Client: An aspartate in a loop, near a helix bearing leucine and isoleucine, marks this site on phosphoribosylpyrophosphate synthetase from Bacteroidota.

The target sequence is: MKYYDTLIEAINALKLKGFTQDFNVKEDTIYCPVLKMNYKPKEFEIVEKHRFEGMSSVDDNSILYAISTKSGVKGLLVDSYGIYSSVSKEMLDKLK

The starting binder, a nanobody, is: AVQLQASGGGFVQPGGSLRLSCAASGFTSGILGRGWFRQAPGKEREFVSAISFNDGSTYYADSVKGRFTISRDNSKNTVYLQMNSLRAEDTATYYCAATNVTLVAGLSEESVNYWGQGTQVTVSS

The two are predicted to dock like this:
Amino acid sequence: MKYYDTLIEAINALKLKGFTQDFNVKEDTIYCPVLKMNYKPKEFEIVEKHRFEGMSSVDDNSILYAISTKSGVKGLLVDSYGIYSSVSKEMLDKLK
Amino acid sequence: AVQLQASGGGFVQPGGSLRLSCAASGFTSGILGRGWFRQAPGKEREFVSAISFNDGSTYYADSVKGRFTISRDNSKNTVYLQMNSLRAEDTATYYCAATNVTLVAGLSEESVNYWGQGTQVTVSS
């Protein structure tokens, strides 16, 4: 797995590998705003996972997920470390 | 959490200029875009401008192109909206926004992860 120095470098590289869509976490799904589609944990796979530390504290982390859905959608999800209180157990286990 | 603090609103005559500022604090390392929306009384909130953090692209609503310029200062974790040639129809509460999603054709409201409180811009003679 390639190591990236920064979140931005990783995003740009992964978009060149075809991960061109974007996802946000919505409760127990990931949501693609462009396609207006929700995907449950069993409907996608995490292809790559990269962690980046923020400038000022151990809690200011971001995690970049390269995701492929069973329907063939490839995209990226960026999430902040430690913000899992609103997601299902299954989603939490998937993203950990 | 991310906190966004908007400032720089005020009263200005038509043709005048204002510069809005939006300072971000908290856990900002995952923010991939920031922008501005506005809402006049009785109207829906509408997109104004956005800047993409992964490639530097800027986006503008047609109604503000050529008059407004969005920019960022990373050392201050602040985004600016320079508003020139202001018109009465620019009167609104302006809200800054941040997203953990890359920008494709601008910033949709449903992609916004964090909102600031509004700052009032009033353009009147």
């Amino acid at each position: 797995m390639k190591y990236y120095d920064t979140l931005i470098e990783a995003i740009n590289a992964l978009k060149l590998k075809g991960f061109t869509q974007d996802f946000n976490v919505k409760e127990d799904t990931i949501y693609c705003p462009v396609l207006k589609m929700n995907y449950k944990p069993k409907e996608f796979e995490i292809v790559e996972k990269h962690r980046f530390e923020g400038m000022s504290s151990v809690d200011d982390n971001s995690i970049l997920y390269a995701i492929s859905t069973k329907s063939g959608v490839k995209g990226l999800l960026v999430d902040s470390y430690g913000i899992y209180s609103s997601v299902s157990k299954e989603m939490l286990d998937k993203l950990k | 959490a991310v906190q966004l603090q908007a400032s720089g609103g005020g009263f200005v005559q038509p043709g005048g200029s204002l510069r809005l500022s939006c300072a971000a604090s908290g856990f900002t390392s995952g923010i991939l875009g920031r922008g501005w929306f506005r809402q006049a009384p009785g109207k829906e909130r509408e997109f104004v401008s956005a800047i993409s953090f992964n490639d530097g692209s800027t986006y503008y609503a047609d109604s503000v192109k050529g008059r407004f310029t969005i920019s960022r200062d990373n050392s201050k974790n602040t985004v600016y909206l320079q508003m020139n040639s202001l018109r009465a129809e620019d009167t609104a509460t302006y809200y800054c926004a941040a997203t953990n999603v890359t920008l494709v054709a601008g910033l949709s409201e449903e992609s916004v992860n964090y909102w600031g409180q509004g700052t009032q811009v009033t353009v009147s003679s």

Consultant: Every structure and outcome here comes from prediction, and none is measured. Numbering runs sequentially along each chain, with no antibody scheme. All mutations are in the nanobody, whose binding loops are CDR1, CDR2 and CDR3.

Client: What does aspartate in place of Glu110 do in CDR3?

Consultant: It ranks better and becomes the best design so far. The start cannot be placed reliably on the target, whereas Asp110 forms a salt bridge with target Lys36 and both packs against and hydrogen-bonds to target Tyr31. The shorter side chain may position the same charge more suitably.

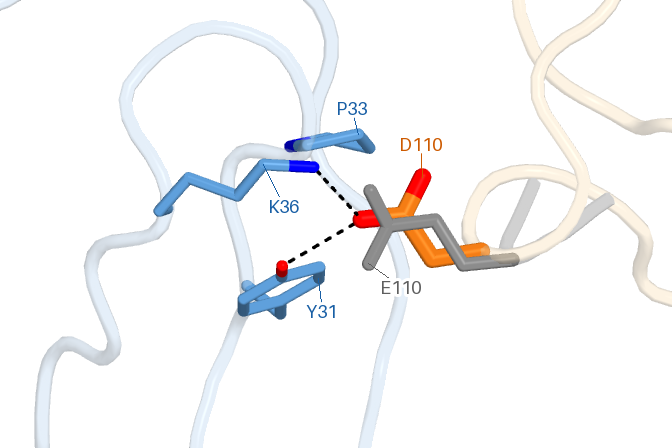
Aspartate in place of Glu110, with the old side chain gray, the new one orange, and target Tyr31, Pro33 and Lys36 blue. These views use one predicted model apiece and draw its polar contacts as dashes; the text goes by what most predictions agree on, which may be fewer bonds.

Client: And tyrosine in place of Gly30, in CDR1?

Consultant: That candidate ranks worse. Gly30 only grazes target Leu7, Ser62, Val78 and Ser80, and with tyrosine the binder's placement becomes uncertain. There is probably too little room for a ring, so glycine stays.

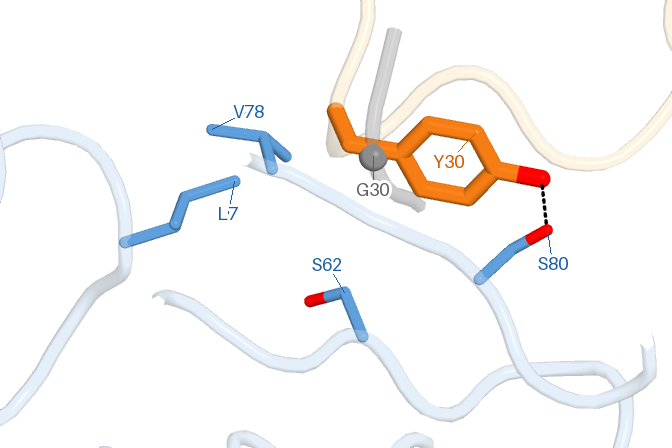
Tyrosine in place of Gly30, with target Leu7, Ser62, Val78 and Ser80.

Client: How about aspartate in place of Ser29, next door?

Consultant: It ranks far worse. Ser29 hydrogen-bonds with target Asp60, using the backbones and side chains of both residues. Aspartate leaves no dependable pose, plausibly because it brings one negative charge up against another.

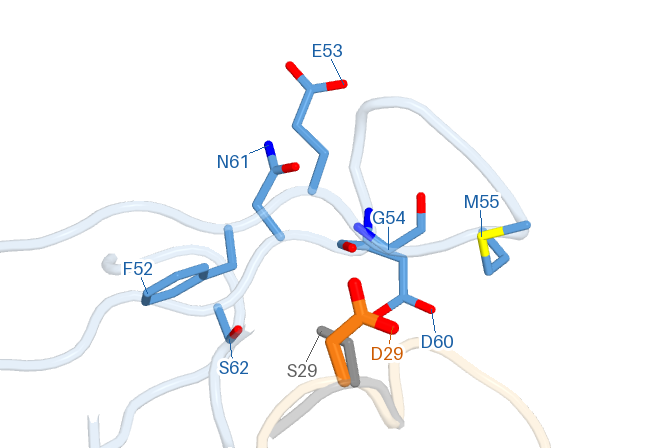
Aspartate in place of Ser29, laid onto the earlier design's pose, with target residues including Asp60, Asn61 and Ser62.

Client: What happens with leucine in place of Val101, in CDR3?

Consultant: The mutation is computed to be favorable and is carried forward. Leucine keeps valine's packing against target Asp22 and Asn24 and also reaches Pro33. Binder Thr102 gains contact with target Ile11, and binder Leu103 gains packing and a backbone hydrogen bond with Asp22. Binder Asn54 and Ser111 lose contacts with target Ile8 and Asn24, respectively. The longer side chain seems to reseat the loop.

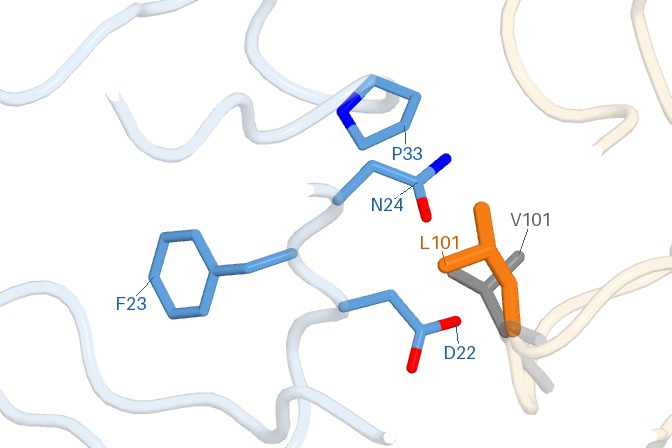
Leucine in place of Val101, with target Asp22, Phe23, Asn24 and Pro33.

Client: And asparagine in place of Leu103, in the same loop?

Consultant: This ranks better, so it joins Asp110 and Leu101 in the best design so far. Position 103 keeps its backbone hydrogen bond to target Asp22 but stops packing there, while binder Thr102 starts to. A polar side chain may suit these charged surroundings better than leucine.

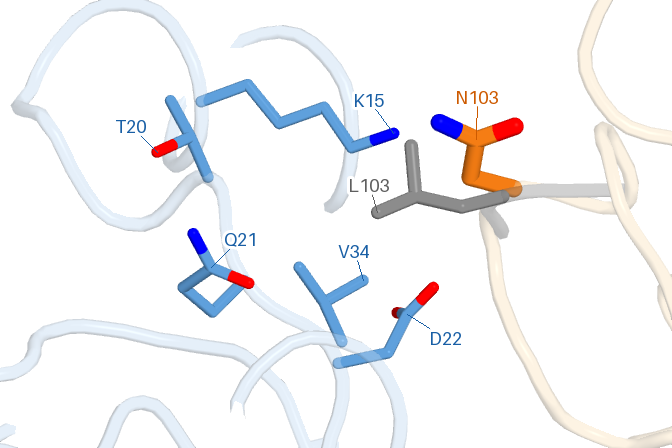
Asparagine in place of Leu103, with target residues including Lys15, Thr20 and Asp22.

Client: What about histidine in place of Thr102 with tyrosine in place of Asn113, both in CDR3?

Consultant: The pair ranks far worse. Histidine keeps the hydrogen bonds to target Asp22 and adds others to the backbone of Thr20 and Gln21, but merely rests against Lys15, which threonine hydrogen-bonds. Tyr113 trades a hydrogen bond to target Asn24 for packing against Asn24 and Ile83. The lost bonds may matter, though neither mutation can be blamed alone.

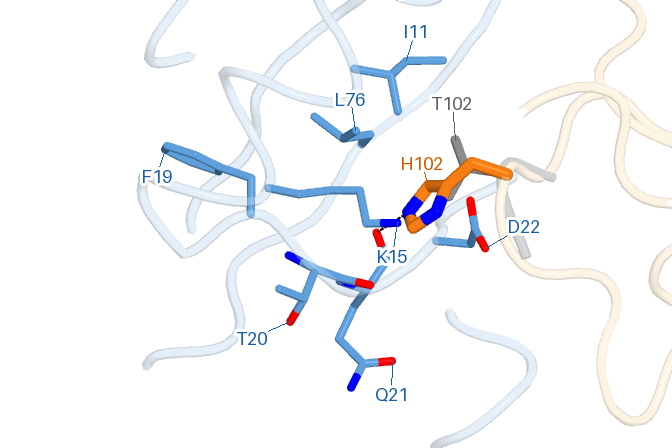
Histidine in place of Thr102, with target residues including Lys15, Thr20, Gln21 and Asp22.

Client: How does arginine in place of Leu101 fare?

Consultant: It is computed to be strongly unfavorable. Leu101 lies against target Asp22, and with arginine no convincing arrangement emerges. Although a nearby acid might seem inviting, this long, charged side chain apparently does not fit.

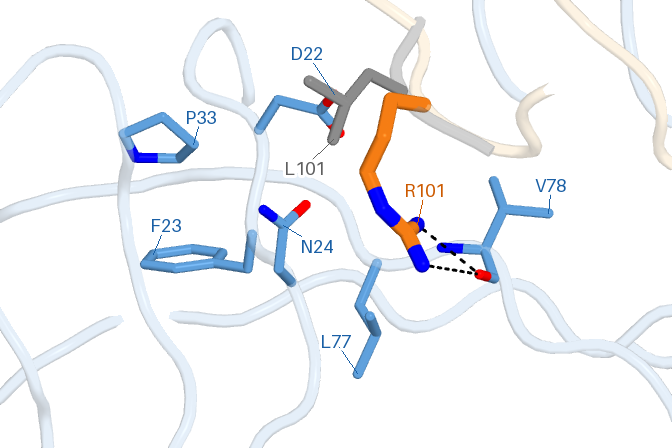
Arginine in place of Leu101, with target residues including Asp22, Asn24 and Pro33.

Client: And asparagine in place of Ser29 with threonine in place of Asn113?

Consultant: Together they rank worse. Asn29 touches target Asp60 and hydrogen-bonds to Ser62, but gives up serine's bonds to Asp60. Thr113 loses the bond to target Asn24 and finds no lasting partner, and binder Asn100 stops packing against target Val78. Either mutation could be responsible.

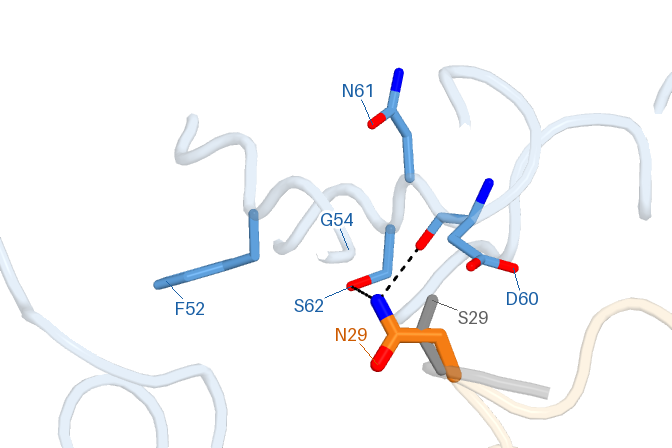
Asparagine in place of Ser29, with target residues including Asp60, Asn61 and Ser62.

Client: In CDR2, what does asparagine in place of Phe53 do?

Consultant: The ranking is about the same, and Phe53 stays. Its ring just brushes target Ile8, while asparagine makes no consistent contact; elsewhere, binder Asp110 picks up packing against target Tyr31. Position 53 appears to contribute little.

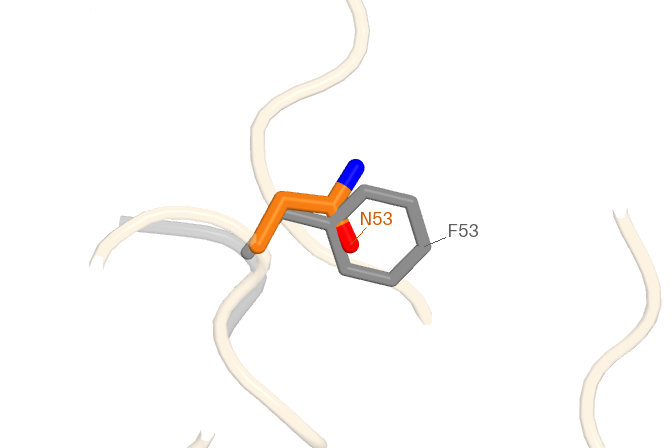
Asparagine in place of Phe53, with no target residue close enough to be drawn.

Client: What about threonine in place of Asn100, in CDR3?

Consultant: It is computed to be roughly neutral and is not kept. Both residues pack against target Val78 and hydrogen-bond to its backbone, so threonine seems to do the same job. Binder Asn113 loses its bond to target Asn24 at no evident cost.

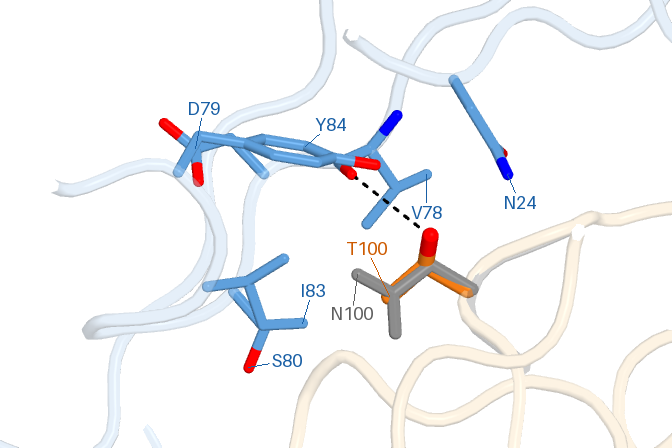
Threonine in place of Asn100, with target residues including Asn24, Val78 and Ser80.

Client: And glycine in place of Asn100 with phenylalanine in place of Thr102?

Consultant: That candidate ranks worse. Glycine loses the hydrogen bond to target Val78 and hardly reaches it. Phe102 lies against target Ile11, Lys15, Asp22 and Leu76 and keeps its backbone bond, but cannot make threonine's side-chain bonds to Lys15 and Asp22. New contacts from binder Leu101 and Ser111 around target Asn24 evidently do not compensate. The two mutations' effects cannot be separated.

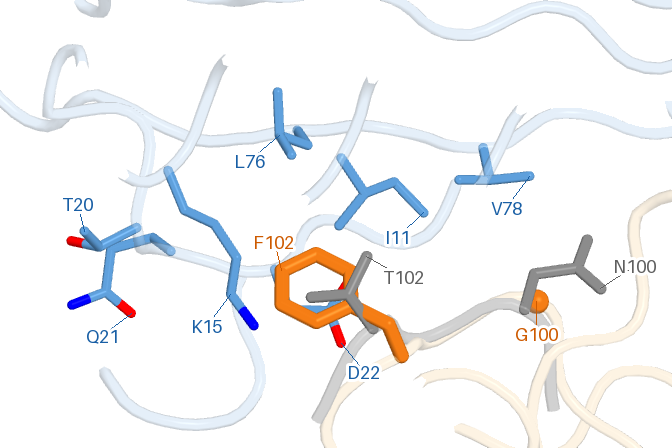
Phenylalanine in place of Thr102 and glycine in place of Asn100, with target residues including Lys15, Asp22 and Val78.

Client: What comes of aspartate in place of Leu101 with arginine in place of Asn103?

Consultant: The combination is computed to be very unfavorable. Arg103 adds a salt bridge with target Asp22 and a hydrogen bond to the backbone of Thr20. However, Asp101 puts a like charge beside Asp22, and binder Thr102 stops packing there. Repulsion is a reasonable suspect, though arginine may share the blame.

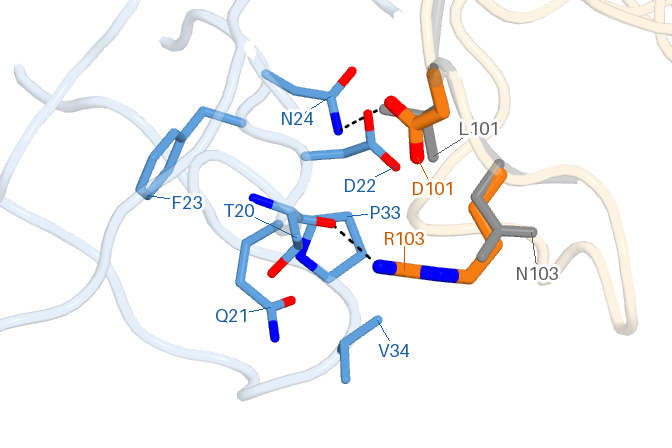
Aspartate in place of Leu101 and arginine in place of Asn103, with target residues including Thr20 and Asp22.

Client: And asparagine in place of Leu101 with threonine in place of Asn103?

Consultant: This ranks about level with the best design so far, which stands. Asn101 still packs against target Asp22 and adds a hydrogen bond to Asn24. Thr103 keeps the backbone bond to Asp22 and adds a bond to target Lys15, while binder Thr102 loses its packing against Asp22. Position 101 apparently need not be hydrophobic, at least in this pairing.

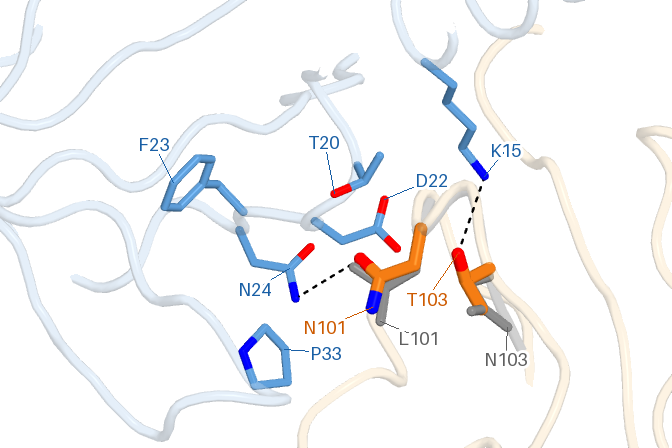
Asparagine in place of Leu101 and threonine in place of Asn103, with target residues including Lys15, Asp22 and Asn24.

Client: How does arginine in place of Phe27 do, in CDR1?

Consultant: It ranks about the same, so Phe27 remains. The ring rests against target Asp59 and Asp60, while arginine packs against Asp60 and hydrogen-bonds to the backbone of Asp59. No salt bridge appears, which may be why the positive charge brings no advantage.

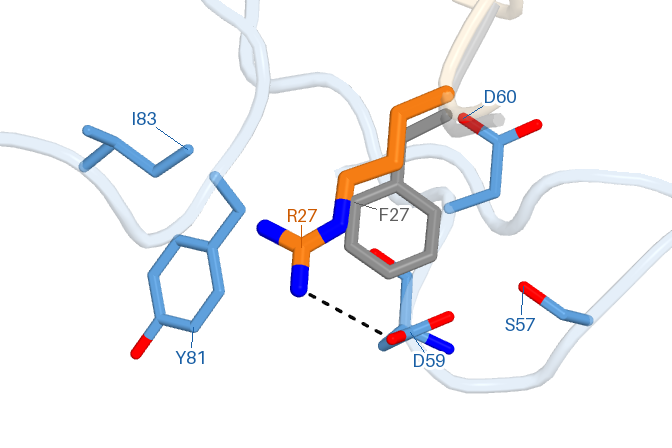
Arginine in place of Phe27, with target residues including Asp59, Asp60 and Tyr81.

Client: What about valine in place of Leu32, in CDR1, with threonine in place of Asn100?

Consultant: The pair ranks better, and both are carried forward. Val32 keeps leucine's contacts with Leu7 and Ile11 on the target helix and exchanges Val78 for Ile8. Binder Asn54 gains packing against target Ile11 and a backbone hydrogen bond to Asn12. Thr100 touches target Val78 without the former hydrogen bond, and binder Ser29, Asp110 and Asn113 also give up bonds. Since Thr100 alone is neutral, valine probably drives the gain, perhaps by letting the binder settle against the helix, though the two may cooperate.

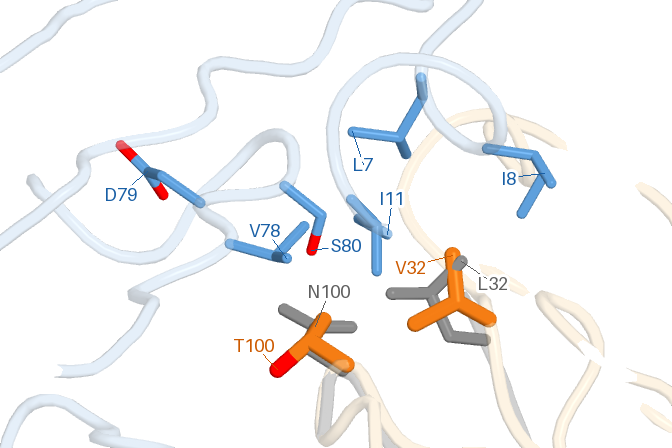
Valine in place of Leu32 and threonine in place of Asn100, with target residues including Leu7, Ile8, Ile11 and Val78.

Client: And aspartate in place of Asn54, in CDR2?

Consultant: It is computed to be unfavorable. Aspartate forms a salt bridge with target Lys15 but forfeits asparagine's packing against Ile8 and Ile11 and its hydrogen bonds to Asn12. A neutral amide probably sits more easily on this partly hydrophobic helix.

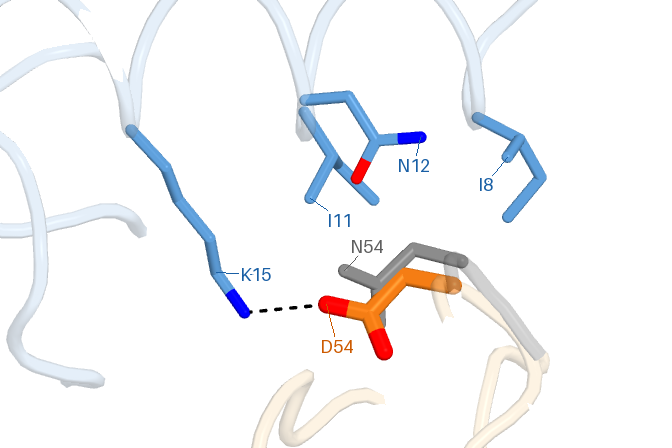
Aspartate in place of Asn54, with target Ile8, Ile11, Asn12 and Lys15.

Client: What does valine in place of Thr102 do?

Consultant: That mutation ranks far worse. Valine has nearly threonine's shape, with a methyl where the hydroxyl was. It keeps contact with target Ile11 and the backbone bond to Asp22, but loses the side-chain bonds to Lys15 and Asp22 and the packing against Asp22. Binder Val32 and Asn54 also lose some contact with the helix. The hydroxyl therefore looks central to anchoring this loop.

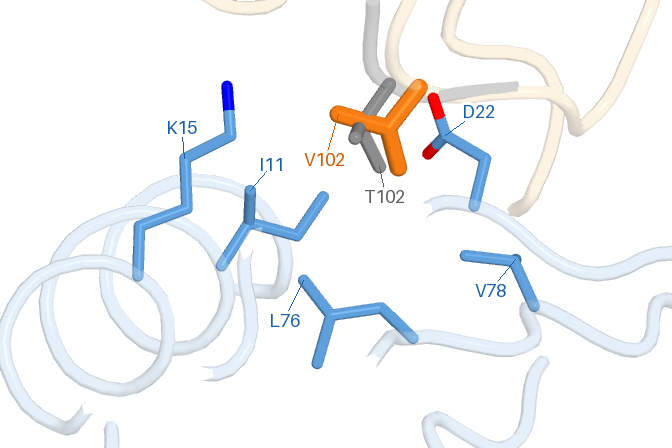
Valine in place of Thr102, with target residues including Ile11, Lys15 and Asp22.

Client: And tyrosine in place of Phe27?

Consultant: The ranking is essentially unchanged, and phenylalanine stays. Either ring lies against target Asp59, Asp60 and Tyr81, and the added hydroxyl finds no hydrogen-bonding partner on the target.

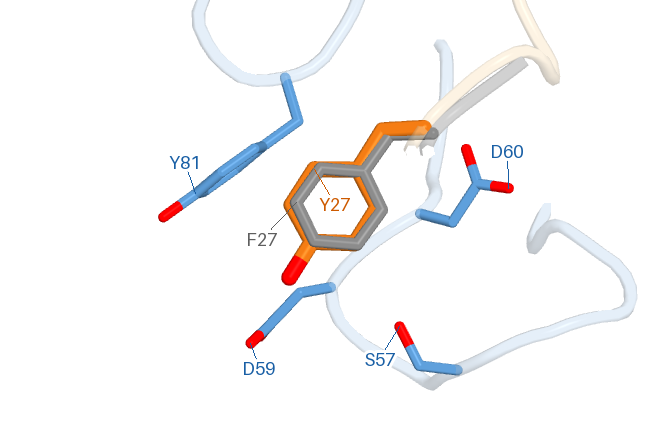
Tyrosine in place of Phe27, with target Ser57, Asp59, Asp60 and Tyr81.

Client: Which design is best overall?

Consultant: The one carrying Val32, Thr100, Leu101, Asn103 and Asp110. It ranks far better than the start, and its interface is predicted with confidence.

Its sequence is: AVQLQASGGGFVQPGGSLRLSCAASGFTSGIVGRGWFRQAPGKEREFVSAISFNDGSTYYADSVKGRFTISRDNSKNTVYLQMNSLRAEDTATYYCAATTLTNVAGLSEDSVNYWGQGTQVTVSS

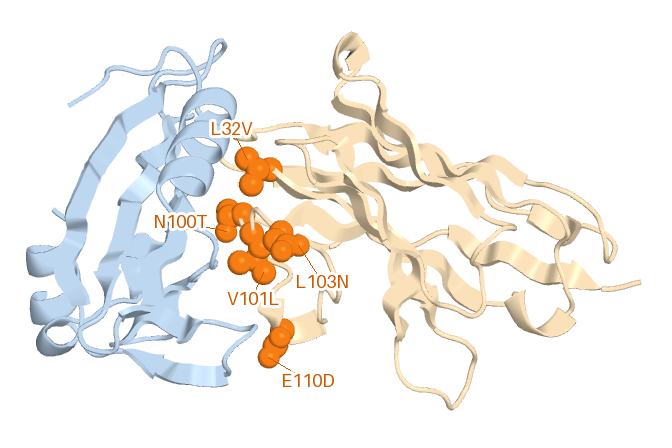
The whole final complex, with the target pale blue, the binder pale orange, and side chains that differ from the start as orange spheres.

Client: So what does this target want from a binder?

Consultant: The predictions favor a CDR3 gathered around target Asp22. Threonine at 102 supplies a small side chain whose hydroxyl bonds to target Lys15 and Asp22. Beside it, they favor a medium-sized, uncharged residue at 101 and a small polar one at 103, whose backbone also holds Asp22. Threonine or asparagine at 100 covers target Val78. Aspartate is preferred to glutamate at 110, although its final contact, a backbone bond to target Lys26, does not explain why.

On the target helix, the favored partners are a compact hydrophobic residue at 32 and a neutral amide at 54. Target Asp60 is held by binder Ser29 and the backbone of Thr28, while position 27 accepts phenylalanine, tyrosine or arginine.

The predictions argue against aspartate at 29 or 54, a bulky ring at 30, charge at 101, and losing the hydroxyl at 102.